User: The target is an ACB domain-containing protein: MPSAEFEEKAKAVSNLKTRPDDDALLKLYGLYKQATVGDNNTDKPGMFDLKGKYKWQAWKDLEGTSQEDAEQQYIAFATELIEKDN

The starting nanobody, numbered sequentially along its chain, is: QVQLVESGGGLVQAGGSLRLSCAASGFTSSISSMAWFRRAPGKEREFVAAIRWRSDISFYTDSVKGRFTISRDHAKNTVSLQMNSLRPEDTAVYYCAAYDGAKDLDSDSEIIYWGQGTRVTVSA

Co-folded model of the target and the binder:
Amino acid sequence: MPSAEFEEKAKAVSNLKTRPDDDALLKLYGLYKQATVGDNNTDKPGMFDLKGKYKWQAWKDLEGTSQEDAEQQYIAFATELIEKDN
Amino acid sequence: QVQLVESGGGLVQAGGSLRLSCAASGFTSSISSMAWFRRAPGKEREFVAAIRWRSDISFYTDSVKGRFTISRDHAKNTVSLQMNSLRPEDTAVYYCAAYDGAKDLDSDSEIIYWGQGTRVTVSA
Repeated sequence: MPSAEFEEKAKAVSNLKTRPDDDALLKLYGLYKQATVGDNNTDKPGMFDLKGKYKWQAWKDLEGTSQEDAEQQYIAFATELIEKDN
Repeated sequence: QVQLVESGGGLVQAGGSLRLSCAASGFTSSISSMAWFRRAPGKEREFVAAIRWRSDISFYTDSVKGRFTISRDHAKNTVSLQMNSLRPEDTAVYYCAAYDGAKDLDSDSEIIYWGQGTRVTVSA
């Protein structure tokens, strides 16, 4: 179950003044899914769905990371982004 | 209007290499990704590789991982596919595609522009 700090960071990072780049957004997405769901056991997205493929892979790359570790990594990375968003 | 022209196809023996290139014209700031697809004789088109246009994020179909490399050159508005360790099952017409209209990961829709294709034949 995600912590209050995890949920707080998720809300804060969705309200940043400057939109994070694609690499950061995919990292946030993957860690969020790994923390809340665990390993990615979903089917690959459709042939033409490139955005889905990038998101799917960002989550799949975290396979084997515990939900607790993914939560901590999410919090650390989100905090970094929030602190840089003056 | 985006127009795509592929080049670099040809006949090569198994184990050989080819480099495909795709020159884009009419490229807009809304292009999000470039990709390669292929269609083997008598088969449906299948995905090969894709790359985000403004980052190094890429994705490959499993059968080509470790053998094919997608890359882009912003100065020339080109995307390339380096194909190493080619196998007869890689024989296909290779199509370049450009994805337009969805710069961020959450956008609603994208328009896909297609090239005419370049033929790759890998002999045993």

Reply: All structures and binding effects here, however plausible, are computed rather than measured.

User: The first trial is R52E/F59A/S107G. The binder's Arg52 forms a salt bridge with target Asp22 and touches Tyr54, Phe59 lies against target Lys53, Tyr54 and Gln57, and Ser107's backbone hydrogen-bonds to target Lys51. What happens?

Reply: The variant ranks far lower than the starting design, which remains the parent, the design that substitutions are made on. No reliable binding pose emerges. Reversing a charge beside Asp22, removing an aromatic ring and loosening CDR3 could each contribute.

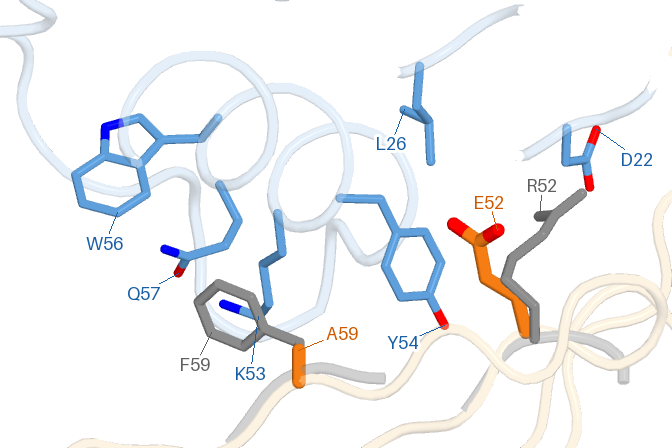
R52E/F59A is overlaid on the parent's pose, with old side chains gray, new ones orange, and target residues, including Asp22, Lys53 and Tyr54, blue. The close-ups each come from a single predicted structure, whose polar contacts are dashed; the text goes by what most predictions agree on, which may be fewer bonds.

User: What about R52K/F59Y/Y99V? Besides the same two CDR2 positions, it changes Tyr99, which touches target Phe48 and Leu50 and hydrogen-bonds to the Phe48 backbone.

Reply: It is predicted to bind far worse, and its placement is uncertain. Two substitutions are conservative, so the lost ring at 99 is a reasonable suspect, but the trial cannot separate them.

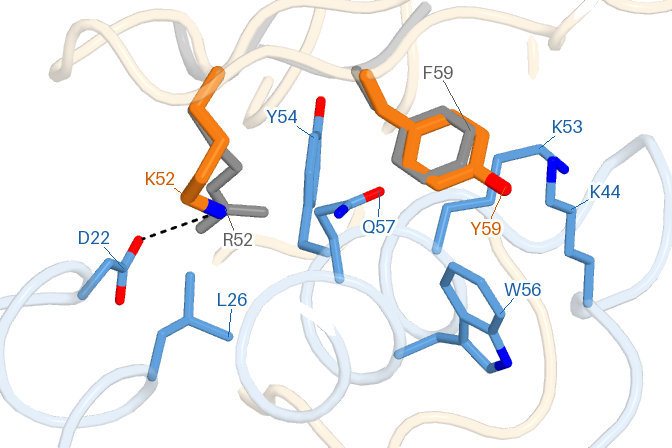
R52K/F59Y is shown with target Asp22, Lys53, Tyr54 and Gln57.

User: Next is F59H/A102D/K103R. Phe59 rests on the target helix around Tyr54, while Ala102 and Lys103 only graze target Lys51 and Asp22, respectively.

Reply: This combination is predicted to be strongly deleterious. There is no dependable pose to inspect. Histidine may be too polar for that packing site, or the CDR3 substitutions may disturb their loop.

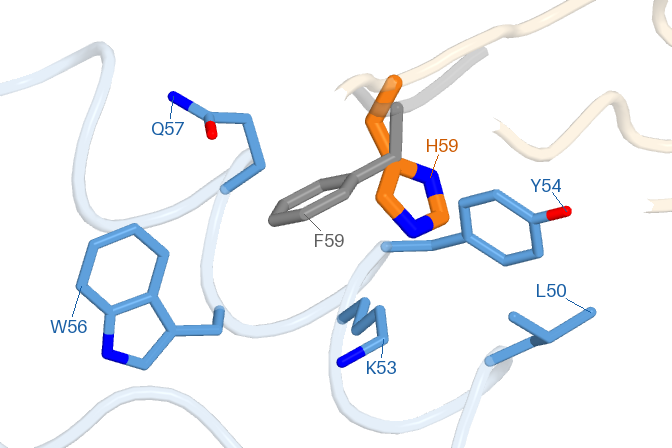
F59H is laid onto the parent's pose beside target Lys53, Tyr54 and Gln57.

User: And G101F alone? Gly101, in CDR3, makes no consistent contact with the target.

Reply: It ranks far below the parent, without a settled pose. Contacts do not explain this, though the loop, in this sequence, may struggle to accommodate a large ring.

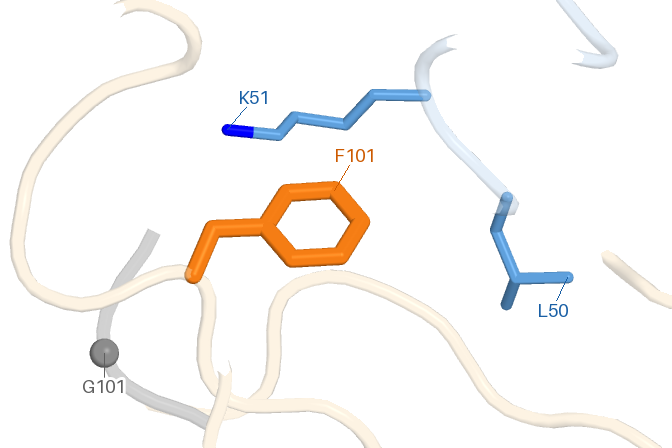
G101F is superimposed on the parent's pose near target Leu50 and Lys51.

User: How does Y99F/D104G/E110N fare? Tyr99 bonds to the target's Phe48 backbone, Asp104 touches target Arg19, and Glu110 touches target Lys51.

Reply: It is predicted to be neutral, so the parent stays. Phe99 still contacts Phe48 and Leu50 but lacks the hydrogen bond, while Gly104 and Asn110 make no lasting contacts. Binder Asp106 also loses its salt bridge to target Lys55, and Ser107 its bond to Lys51. These polar contacts seem dispensable here, perhaps because the aromatic packing survives.

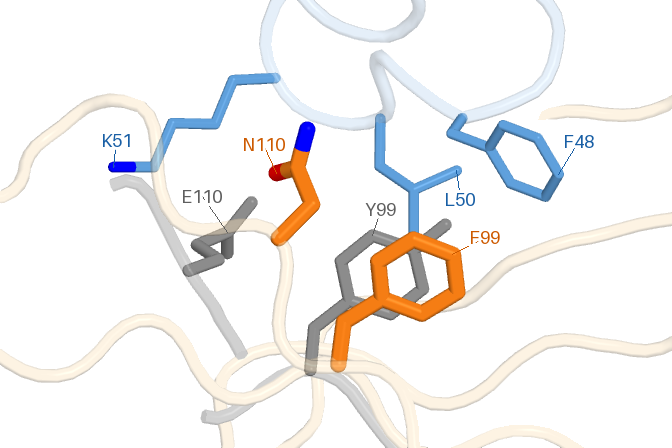
Y99F/E110N appears with target Phe48, Leu50 and Lys51.

User: What does F59D do, replacing the ring against target Lys53, Tyr54 and Gln57?

Reply: Predicted binding is far worse, and no convincing complex forms. This single substitution suggests that the site needs nonpolar packing, which a short carboxylate cannot supply even with a lysine nearby.

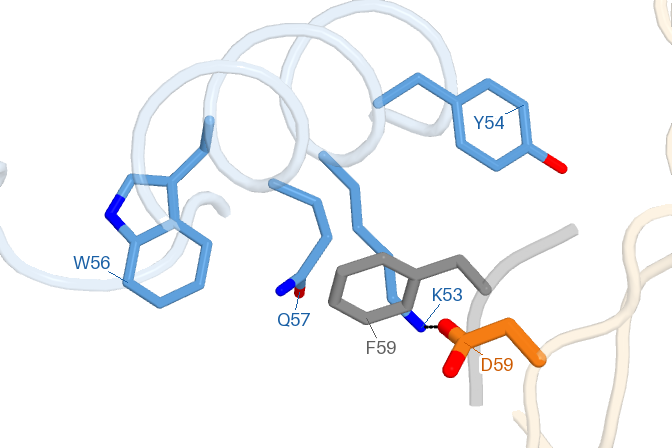
F59D is drawn among target Lys53, Tyr54, Trp56 and Gln57.

User: Now F59I/G101F/E110Q. Phe59 sits on that same helix, Gly101 has no regular partner, and Glu110 leans on target Lys51.

Reply: This ranks higher and becomes the parent. Ile59 keeps contact with target Lys53 and Tyr54. Phe101 nestles against target Leu50, Lys51 and Tyr54, its backbone bonding to Lys51. Gln110 hydrogen-bonds to target Asp49 and the backbone of Leu50 and Lys51. Framework Arg45 and Glu46 gain contacts with target Phe48 and Met47, although the contacts of binder Asp104 with Arg19 and Asp106 with Lys55 disappear.

Since G101F alone is predicted to be deleterious, context matters. A neutral amide probably sits beside Asp49 more easily than glutamate does, which may let the loop seat its new ring.

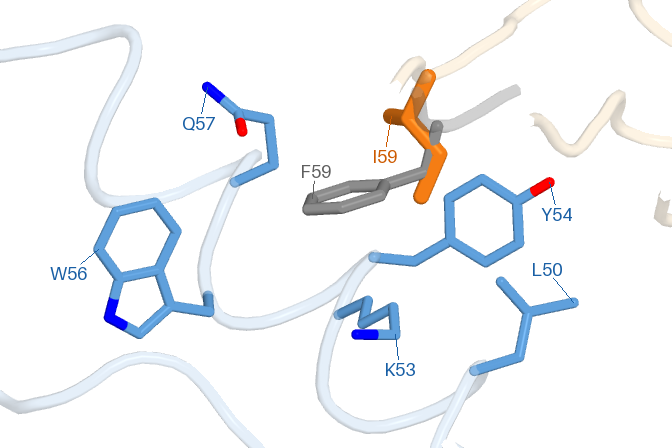
F59I is shown against target Leu50, Lys53 and Tyr54.

User: What if I59F restores the original ring where Ile59 touches target Lys53 and Tyr54?

Reply: The ranking is about the same, and the parent keeps Ile59. Phe59 touches both residues plus target Leu50, so either hydrophobic side chain seems to serve. This variant differs from G101F alone only by E110Q, which points to that substitution as what makes Phe101 acceptable.

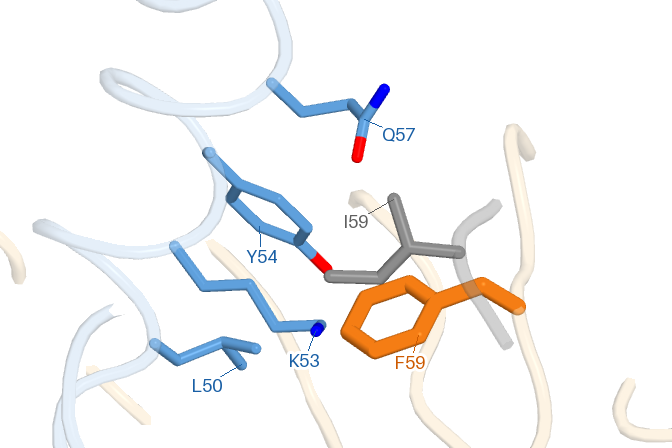
I59F appears beside target Leu50, Lys53, Tyr54 and Gln57.

User: Next is R52G. In this parent, Arg52 forms salt bridges with target Asp22 and Asp23, rests on Tyr54, and bonds to it through its backbone.

Reply: The substitution is predicted to be beneficial and is carried forward. Gly52 retains only the backbone bond to Tyr54, so the contacts do not account for the gain. Possibly arginine's bulk, or the cost of burying its charge, outweighs its salt bridges.

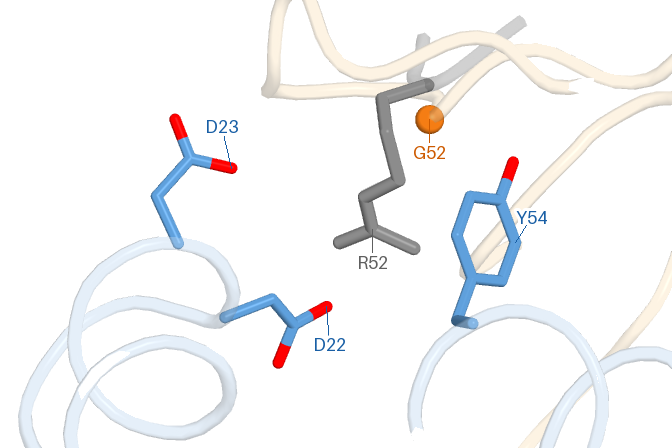
R52G is drawn with target Asp22, Asp23 and Tyr54.

User: What about F101Y? Phe101 contacts target Leu50, Lys51 and Tyr54, with a backbone bond to Lys51.

Reply: It ranks lower and is not kept. Tyr101 touches only Lys51, and binder Ser33 loses its hydrogen bond and packing with Tyr54, despite some new contacts elsewhere in CDR3. The added hydroxyl probably fits poorly in this largely nonpolar spot and displaces the ring.

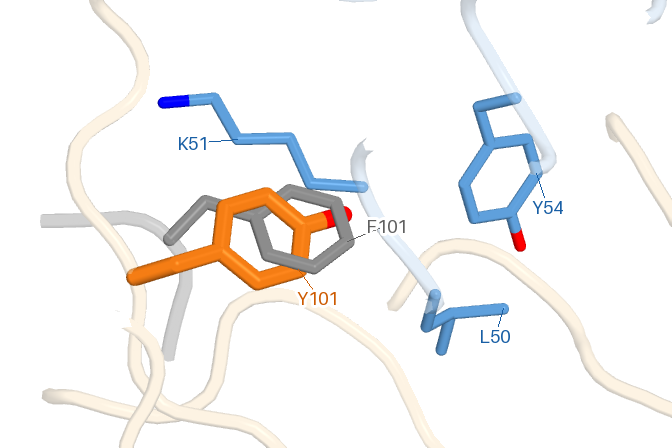
F101Y is shown near target Leu50, Lys51 and Tyr54.

User: And F101D, replacing the same ring between those three target residues?

Reply: That is predicted to bind far worse, with no trustworthy pose. Aspartate removes the ring and brings charge toward Leu50, so the result fits a preference for nonpolar packing in this parent.

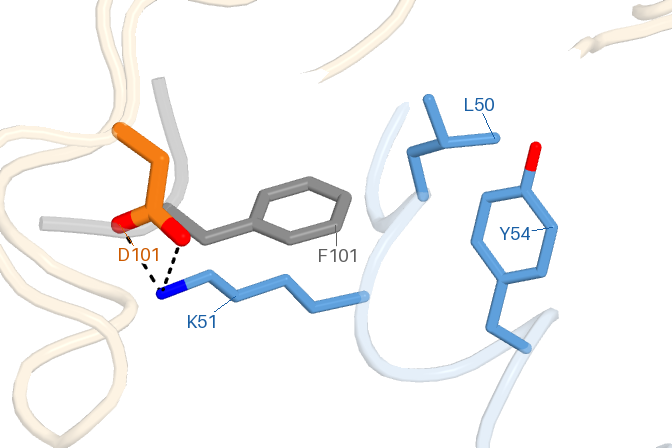
F101D appears with target Leu50, Lys51 and Tyr54.

User: How does G52L compare? Gly52 has just its backbone bond to target Tyr54.

Reply: It is predicted to bind better and becomes the parent. Leu52 keeps that bond and adds side-chain contact with Tyr54, while binder Ser55 trades a hydrogen bond to target Asp23 for simple contact. Leucine plausibly covers the tyrosine ring without arginine's length or charge.

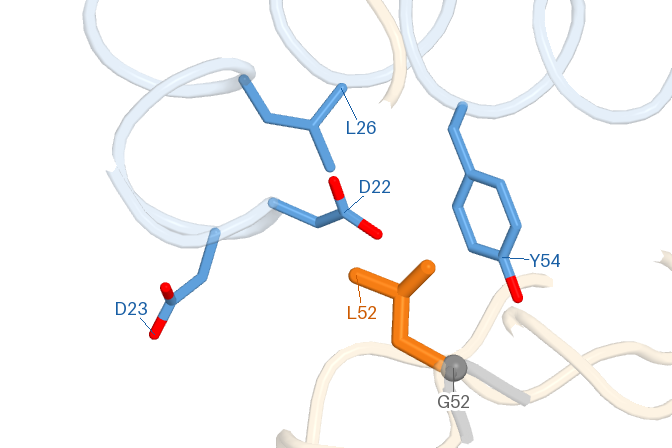
G52L is drawn beside target Asp22, Asp23, Leu26 and Tyr54.

User: Then comes A50F/Y99L/D106E. The binder's Ala50 and Tyr99 both touch target Leu50, Tyr99 bonds to the Phe48 backbone, and Asp106 just brushes target Lys55.

Reply: The variant ranks far lower and cannot be placed reliably. A ring at binder position 50 may crowd Leu50, and leucine at 99 gives up both ring and hydroxyl, but no single substitution can be blamed.

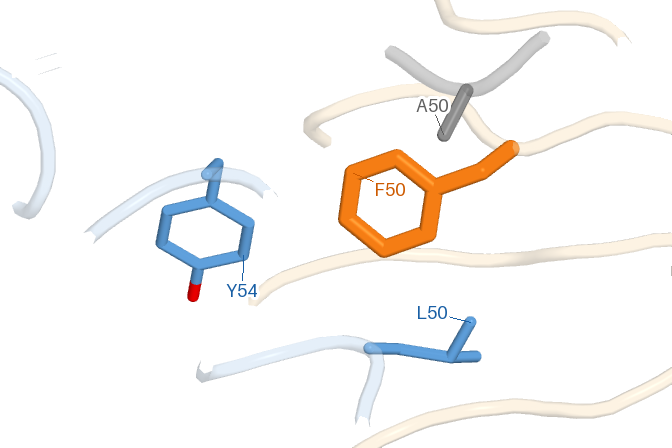
A50F is overlaid on the parent's pose near target Leu50 and Tyr54.

User: What does I112W do? Ile112 makes only glancing contact with target Phe48.

Reply: It is predicted to be strongly deleterious. Trp112 does reach target Phe48 and Leu50, but binder Arg45 loses contact with Phe48, and Tyr99 loses its bond to that residue's backbone. The bulky indole seems to win its contacts by disrupting those of its neighbors.

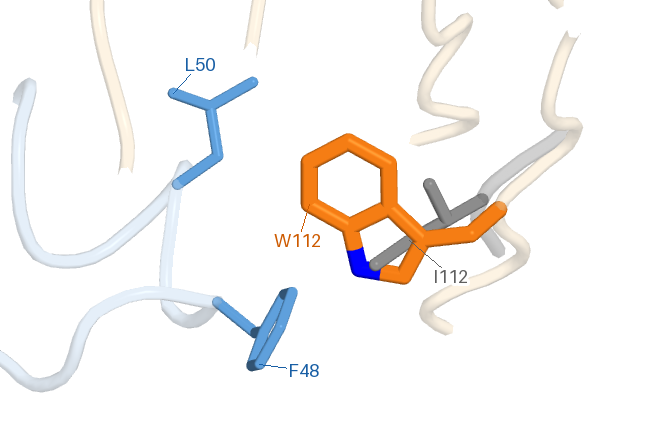
I112W is shown with target Phe48 and Leu50.

User: Consider I59L/L105D/Q110W. Ile59 touches target Lys53, Tyr54 and Gln57. Leu105 touches target Leu26 and Lys51 and bonds through its backbone to Lys55. Gln110 hydrogen-bonds along target Asp49 to Lys51.

Reply: Together they are predicted to be neutral, leaving the parent in place. Leu59 keeps the same partners, Asp105 only skims Lys51 and Lys55, and Trp110 lies against target Phe48 and Asp49. Binder Phe101 and Ser109 lose their backbone bonds to Lys51. Tryptophan's packing may offset the losses, so glutamine's hydrogen bonds do not appear indispensable.

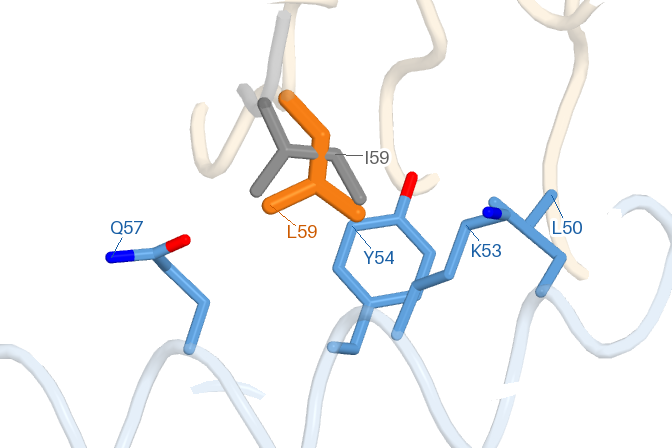
I59L appears against target Lys53, Tyr54 and Gln57.

User: And Y99D? Tyr99 touches target Leu50 and bonds to the Phe48 backbone.

Reply: It ranks far lower than the parent. Asp99 still touches Leu50 but loses the hydrogen bond. Binder Ala50 also loses contact with Leu50, and Phe101 and Ser109 their bonds to target Lys51. Since phenylalanine is tolerated in an earlier combination, the likely cause is exchanging a ring for a charge beside a hydrophobic patch.

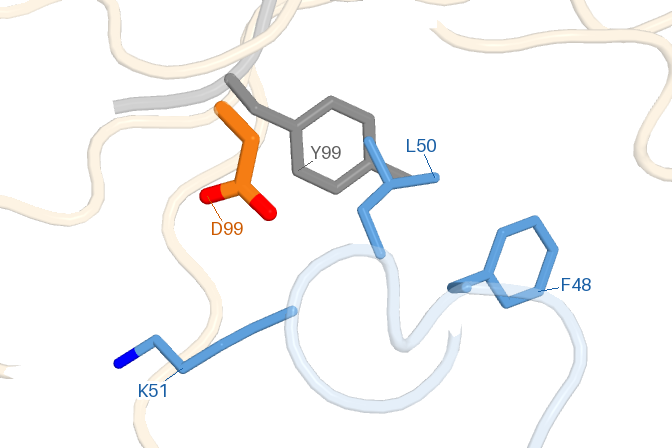
Y99D is drawn with target Phe48, Leu50 and Lys51.

User: Which design ranks highest overall?

Reply: The one carrying R52L/F59I/G101F/E110Q, which ranks far above the start and has a confidently predicted interface: QVQLVESGGGLVQAGGSLRLSCAASGFTSSISSMAWFRRAPGKEREFVAAILWRSDISIYTDSVKGRFTISRDHAKNTVSLQMNSLRPEDTAVYYCAAYDFAKDLDSDSQIIYWGQGTRVTVSA

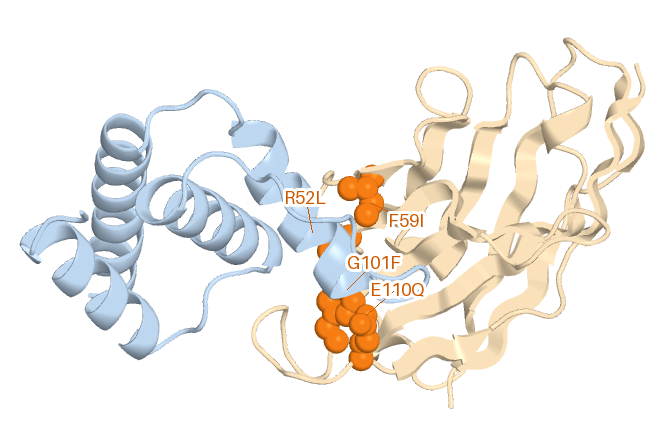
The whole final complex shows the target in pale blue and the binder in pale orange, with side chains that differ from the start as orange spheres.

User: What does this target want from a binder?

Reply: The predictions favor well-fitted hydrophobic cover for the target's Phe48, Leu50 and Tyr54. On the binder, that means leucine at 52, isoleucine, leucine or phenylalanine at 59, and an aromatic ring at 99. Phenylalanine is favored at 101 when paired with an uncharged residue at 110, such as glutamine, beside target Asp49. Framework Phe37, Phe47, Ala50 and Trp114 complete the nonpolar surface, while Ser33 hydrogen-bonds to target Tyr54 and the CDR3 backbone to Lys51.

The predictions disfavor aspartate at 59, 99 or 101, a hydroxyl on the ring at 101, and tryptophan at 112. They also favor fit over sheer contact, since giving up salt bridges can raise a design's rank and adding a large side chain can lower it.